Student: The target is a bacterial integron gene cassette protein: MSSHLALIERSNGKDLKRVEVQLTFTESSPGRHHWRGEFLSPSAAGILPNERLSLTLATGEKGTIRVRETHFNSRTPDATLIHFTGMGPLA

The starting nanobody, numbered sequentially rather than by an antibody scheme, is: EVQLVESGGGLVQPGRSLTLSCAASGSIDDEDIYGWYRQAPGKQRELVAAIVDGLIEYADSVKGRFTISRDNAKNSIYLQMNSLRPEDTALYYCARLDLDPGGRFYWGQGTQVTVSS

The predicted pose of the binder on its target:
């Protein structure tokens, strides 16, 4: 798992968030890449499971992500942990 | 339109240090990602370090040797490069990844860093 700076954009194209994302890359067979990750979102953003988001890394690489789980912690009510998987390449 | 101007490059011996500076002609927005990138001859441009607000990312190859910092009062981003190696030789660019319009890069002109005996 590696830390990256990223911009996250919702499907409407107007809600941009700068976040630190944790990424994990795996190669299940030669040429087959899977990636997943997590980031903290403001809880008020209301990101939902199965939502598709656009991701742009500080490297300039872009990808699409699908939200898999959201985890709210009442001790830190302003932030929600978002778990996602990559849809297609990150390039 | 914001312009970025790099300075501080030069020829140095291995093991020495350099500080690169990046001056923005317009206001620096705390919500934009600013970074240092480098391109060595025959290679693709790569991220060296990036900063947004209080969050920082370094390339693995420079962790522990390079430090990015930001001075909002001077509209400037800095790269302190310590323990320089010949493989750090590259053209170094400052860039802004702009939230408006949705992830567009604005590049500086670059400053050359050459590490050689």
């Amino acid at each position: 798992m590696s830390s990256h700076l990223a911009l996250i954009e919702r499907s409407n194209g107007k809600d941009l968030k700068r976040v630190e994302v944790q990424l994990t890359f795996t190669e299940s067979s030669p040429g087959r890449h899977h990636w997943r990750g997590e980031f903290l979102s403001p809880s008020a953003a209301g990101i939902l499971p199965n939502e598709r988001l656009s991701l742009t890394l500080a490297t300039g690489e872009k990808g699409t992500i699908r939200v898999r789980e959201t985890h709210f912690n009442s001790r830190t009510p302003d932030a929600t942990l978002i778990h996602f998987t990559g849809m297609g390449p990150l390039a | 339109e914001v312009q970025l101007v790099e300075s501080g490059g030069g020829l140095v011996q291995p093991g020495r240090s350099l500080t690169l500076s990046c001056a923005a002609s317009g206001s620096i927005d705390d919500e934009d990602i600013y970074g240092w990138y480098r391109q060595a001859p025959g290679k693709q441009r790569e991220l060296v370090a990036a900063i947004v607000d209080g969050l920082i990312e370094y390339a693995d190859s420079v962790k522990g040797r390079f430090t990015i910092s930001r001075d909002n009062a001077k509209n400037s981003i800095y790269l302190q490069m310590n323990s320089l190696r010949p493989e750090d030789t590259a053209l170094y660019y400052c860039a802004r990844l702009d939230l408006d319009p949705g992830g567009r890069f604005y590049w500086g002109q670059g400053t050359q860093v050459t590490v050689s005996s």

Where do they meet?

Tutor: Mostly on the target's strands, around hydrophobic L5, A6, L7 and L16 and charged K17 and R18, and along T56 to G60, which includes a loop. All structures and outcomes here are a model's predictions, plausible but unverified by measurement.

Student: What do the CDR3 swaps D98E and G103R do?

Tutor: Both original residues graze target L7, and G103 also grazes K62. Predicted affinity is about unchanged, so the start remains our best design, the incumbent. R103 pairs with target E9 and rests on T56, but E98 has no steady contact and binder D53 loses its salt bridge to target R18. These effects may cancel.

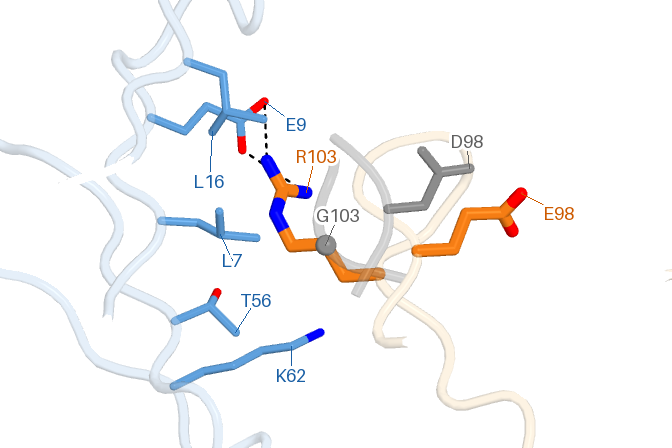
G103R and D98E, with old side chains gray, new ones orange, and target L7, E9, T56 and K62 blue. In every panel, a dashed line is a polar contact in that particular model; the description keeps to bonds found in a majority of the models.

Student: And E31Y in CDR1 with E57Y in CDR2?

Tutor: E31 lies against target R18, while E57 hydrogen-bonds to target H4 and the L5 backbone. The variant is predicted to destabilize the complex. It cannot be placed confidently, so the cause is unclear.

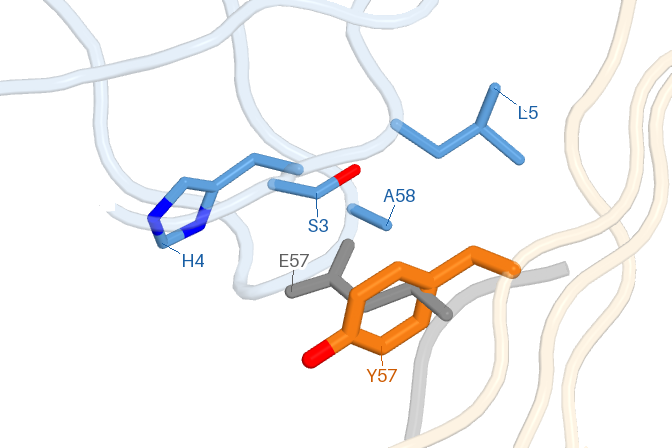
E57Y beside target H4 and L5.

Student: What about V52S with G103A?

Tutor: V52, in CDR2, touches target L5 and R18; G103 skims L7 and K62. This variant outperforms in silico and becomes the incumbent. S52 hydrogen-bonds to target R18, while A103 meets T56 and makes backbone hydrogen bonds to E9 and K62. Either small residue could help by adding polar contacts without crowding.

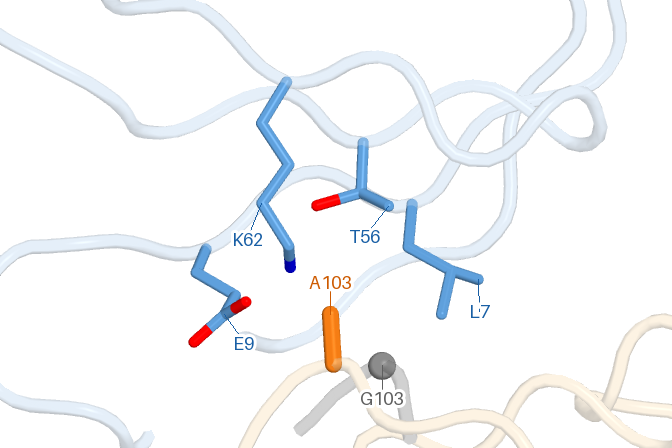
G103A among target L7, E9, T56 and K62.

Student: How do E31N and E57D fare?

Tutor: E31 now only brushes target L7 and R18; E57 still bonds to H4 and L5. Predicted affinity is lower. N31 stays peripheral, and D57 keeps target L5 but loses H4, probably because aspartate is one carbon shorter.

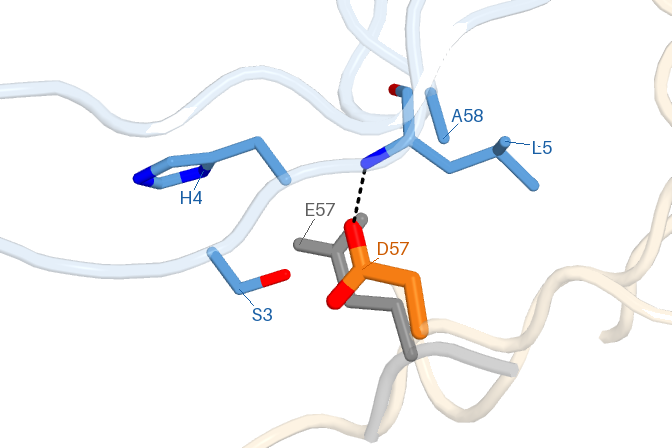
E57D near target H4 and L5.

Student: Suppose we take I28L and D53G?

Tutor: I28, in CDR1, has no steady partner, and D53, in CDR2, forms a salt bridge with target R18. The pair is expected to enhance affinity, and both swaps carry forward. L28 remains unengaged and G53 scarcely reaches R18, so contacts don't explain the gain. Glycine might let the loop settle more comfortably.

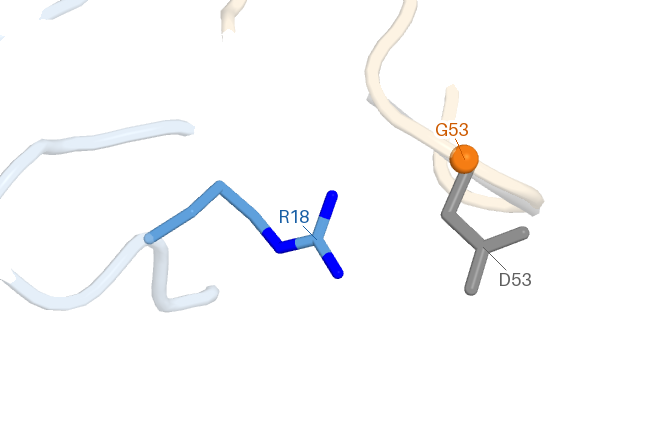
D53G beside target R18.

Student: What happens with I33W and S52E?

Tutor: I33, in CDR1, sits on target L5, A6, L7 and R18; S52 bonds to R18 through both backbone and side chain. The result is a large predicted loss. No reliable arrangement emerges, though either larger residue could crowd this closely fitted patch.

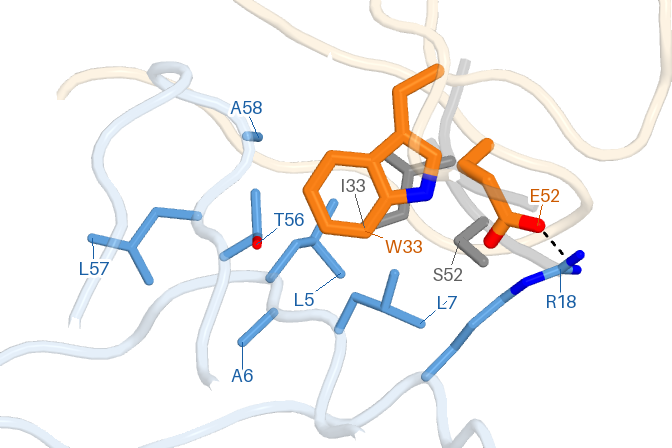
I33W and S52E with target L5, A6, L7 and R18.

Student: And L97M with F105Y, in CDR3?

Tutor: L97 contacts target L7 and T56, and F105 covers target G60. The variant underperforms in silico. M97 retains only L7, and Y105 just skims target L57 through G60. Looser packing may be responsible, although binder L55 picks up target E20.

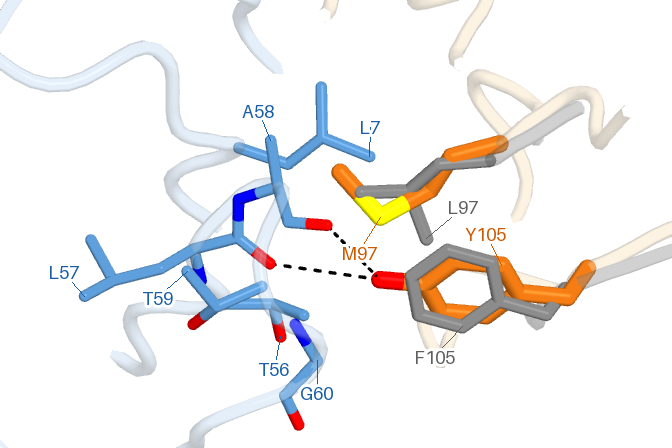
L97M and F105Y near target L7, T56 and G60.

Student: What of D98Q and L99I, in the same loop?

Tutor: D98 grazes target L7, while L99 rests on L7 and K17. These swaps are predicted to stabilize the complex and join the incumbent. Q98 still hardly touches the target, but I99 spans L7, L16, K17 and R18. Lysine and arginine have greasy stems that could suit isoleucine, though neither swap can be credited alone.

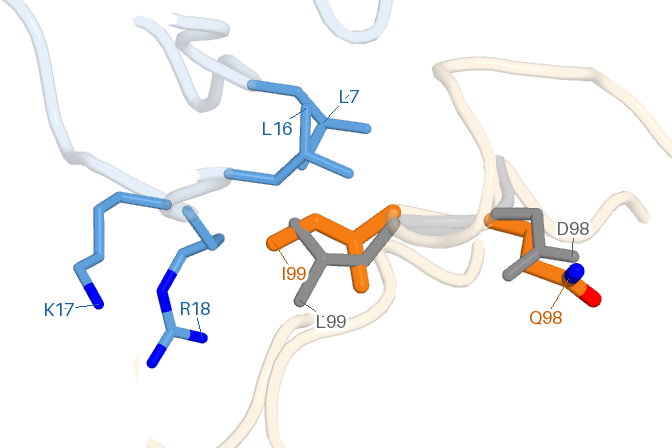
L99I and D98Q with target L7, L16, K17 and R18.

Student: How about I99F with R104K?

Tutor: I99 has those four partners, while R104, also in CDR3, has no steady one. The pair is expected to reduce affinity. F99 loses target L7 and R18, K104 stays unengaged, and binder S52 loses its backbone bond to R18. The ring may fit this surface less well.

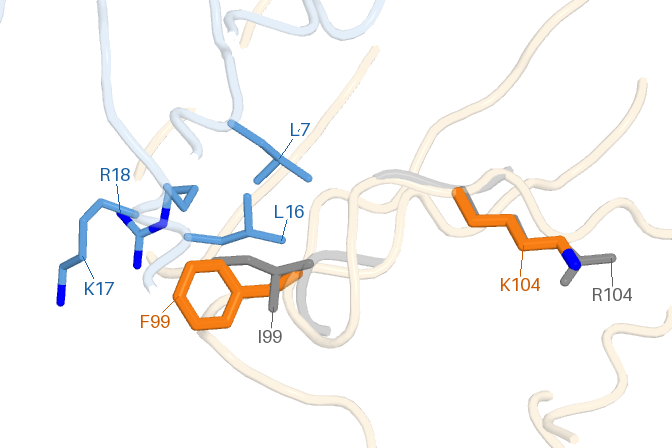
I99F and R104K with target L7, L16, K17 and R18.

Student: And I33L with Q98Y?

Tutor: I33 covers target L5, A6, L7 and R18; Q98 brushes L7. Predicted affinity is far lower. L33 touches only target L5 and A58, Y98 remains marginal, and binder S52 loses both bonds to R18, despite new CDR3 contacts. Isoleucine's branching near the backbone may matter, beyond its hydrophobicity.

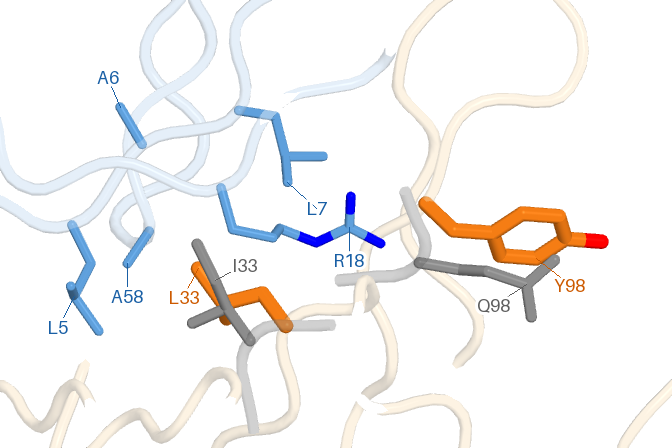
I33L and Q98Y near target L5, L7, R18 and A58.

Student: What if I99F comes with S52I?

Tutor: S52 bonds twice to target R18, and I99 spans L7 and L16 through R18. The variant underperforms badly in silico. I52 touches target L5 and R18 without hydrogen bonds, F99 shifts toward I8 and E9, and binder D30, I33 and L55 all lose R18 contacts. Removing serine's hydroxyl plausibly unsettles that network.

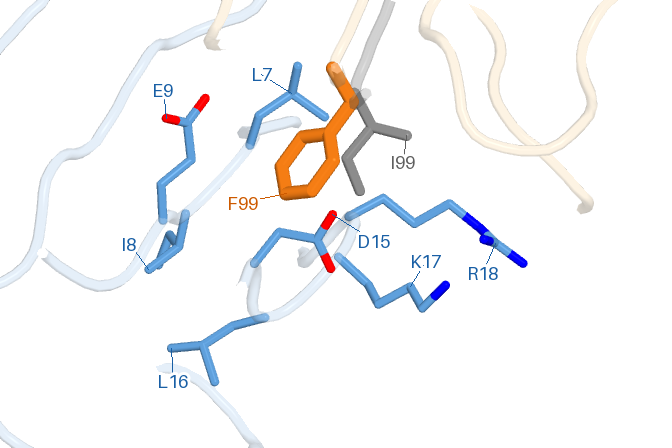
I99F among target L7, I8, E9 and K17.

Student: What do E31Q and I56N do?

Tutor: E31 skims target L7 and R18, and binder I56, in CDR2, skims L5. The prediction is essentially level, so the incumbent stays. Both replacements keep those faint contacts, suggesting tolerant positions at the rim.

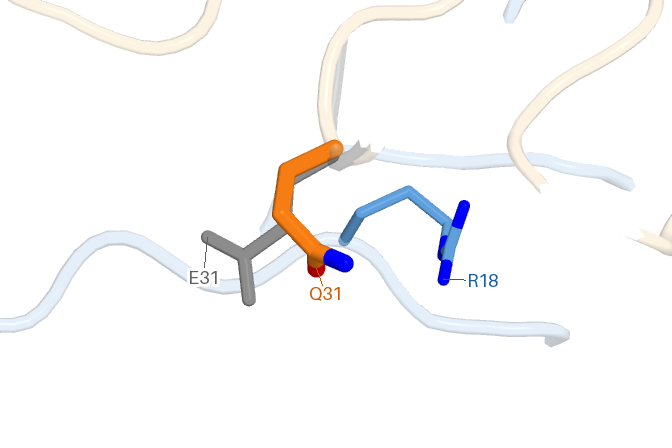
E31Q beside target R18.

Student: And I51P with I99V?

Tutor: I51, in CDR2, scarcely meets target L5; I99 lies across L7 and L16 through R18. This is predicted to destabilize the complex severely. The binder's placement is uncertain, but proline removes a backbone hydrogen-bond donor and might distort CDR2, while valine offers less packing surface.

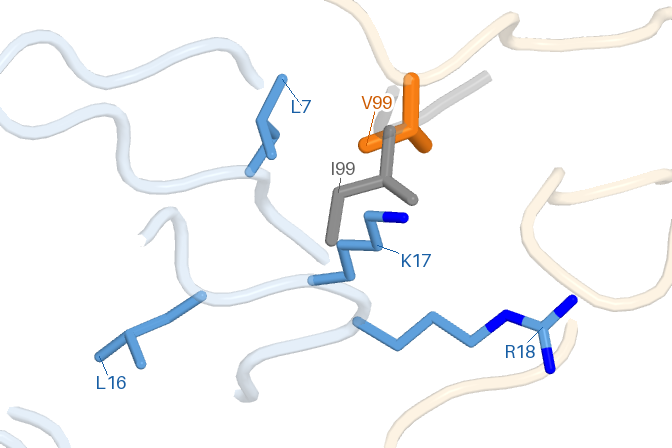
I99V with target L7, L16, K17 and R18.

Student: How do E31H and S52N compare?

Tutor: E31 is barely in reach of target L7 and R18, whereas S52 holds R18 twice. The predicted loss is large. H31 stays marginal and N52 lacks the backbone bond. Binder L55 and I99 also lose R18, and framework L47 loses target A58. Even a polar residue may be too big at 52.

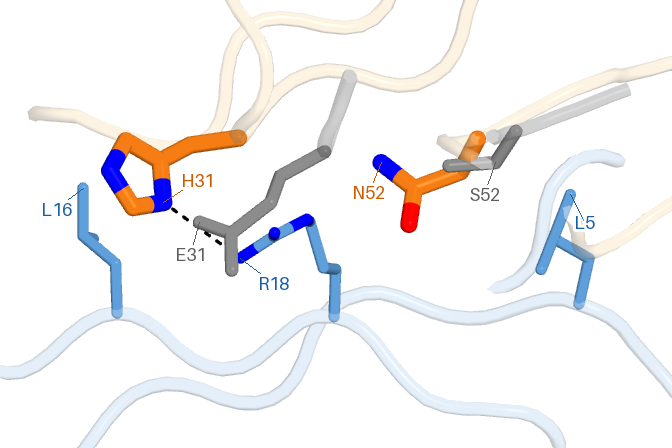
S52N and E31H near target L5, L16 and R18.

Student: What about E31D with I99S?

Tutor: E31 grazes target L7 and R18; I99 rests on both, plus L16 and K17. Predicted affinity is lower. D31 gains a salt bridge to target K17, but S99 keeps only L7, and binder L55 loses R18. The new charge pair apparently cannot replace the hydrophobic packing.

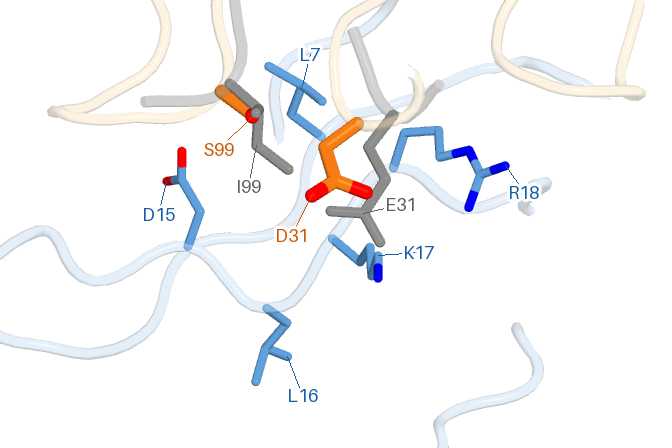
I99S and E31D with target L7, L16, K17 and R18.

Student: And I56T with I99L?

Tutor: Binder I56 brushes target L5, and I99 has its four partners. The variant roughly ties in silico, leaving the incumbent in place. The threonine still brushes L5, and L99 keeps target L7, L16 and K17. Leucine seems adequate, which cautions against crediting the earlier gain to L99I alone.

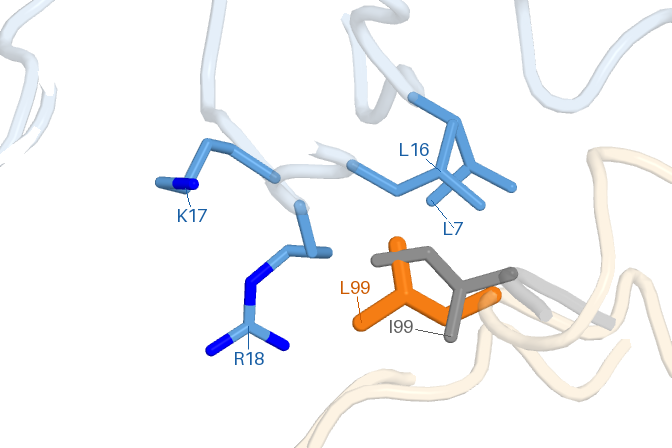
I99L among target L7, L16, K17 and R18.

Student: What if I56T comes with G53D?

Tutor: G53 lightly touches target R18, as I56 does L5. This brings a predicted loss. Both contacts stay faint, with no salt bridge restored, while binder D30 and I99 lose their hold on R18. Since I56T was tolerated alongside I99L, suspicion falls on replacing glycine.

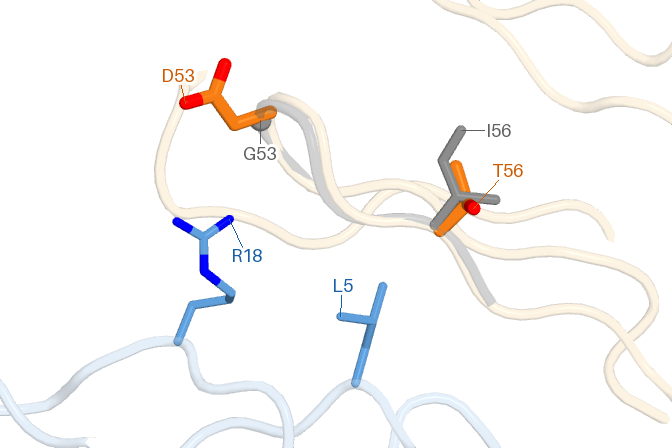
I56T and G53D beside target L5 and R18.

Student: And G53Q with D100Y?

Tutor: G53 grazes target R18; D100, in CDR3, has no steady partner. The swaps are expected to reduce affinity sharply. Y100 reaches target L16 and Q53 still grazes R18, but R18 loses binder I99 and the S52 backbone bond. Again, glycine's flexibility may matter, though D100Y could contribute.

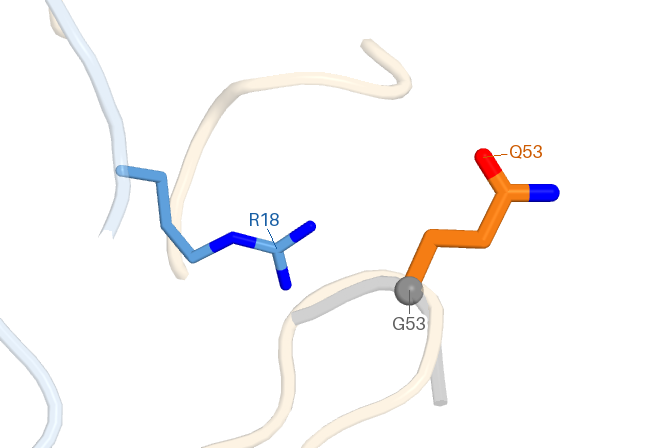
G53Q beside target R18.

Student: Which design is best overall?

Tutor: The one carrying I28L, V52S, D53G, D98Q, L99I and G103A. It far outperforms the start in silico, with a moderately confident predicted interface: EVQLVESGGGLVQPGRSLTLSCAASGSLDDEDIYGWYRQAPGKQRELVAAISGGLIEYADSVKGRFTISRDNAKNSIYLQMNSLRPEDTALYYCARLQIDPGARFYWGQGTQVTVSS

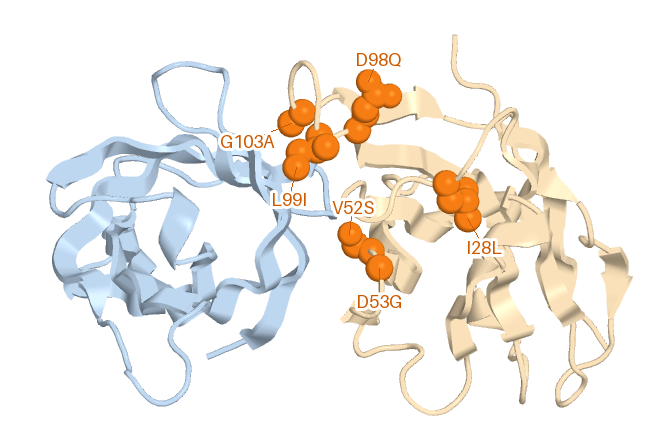
The final complex, with the target pale blue, the binder pale orange and side chains that differ from the start as orange spheres.

Student: So what does this target want from a binder?

Tutor: The predictions favor aliphatic side chains over its exposed leucines: isoleucine at binder position 33, leucine at 97, and either at 99. They also favor surrounding target R18 with hydrogen bonds from binder S52 and the D30 backbone and packing from I33 and L55, with glycine at 53. Binder E57 has the length to reach target H4, while framework Y37 and L47 and CDR3 A103 and F105 cover the target's stretch from T56 to G60.

They disfavor larger residues at 52 and 53, reshaping 33 or 57, aromatic or small residues at 99, and proline at 51, though each is inferred from paired swaps. An added salt bridge is no guarantee of higher predicted affinity, especially if it comes with disturbed packing around target L7 and R18.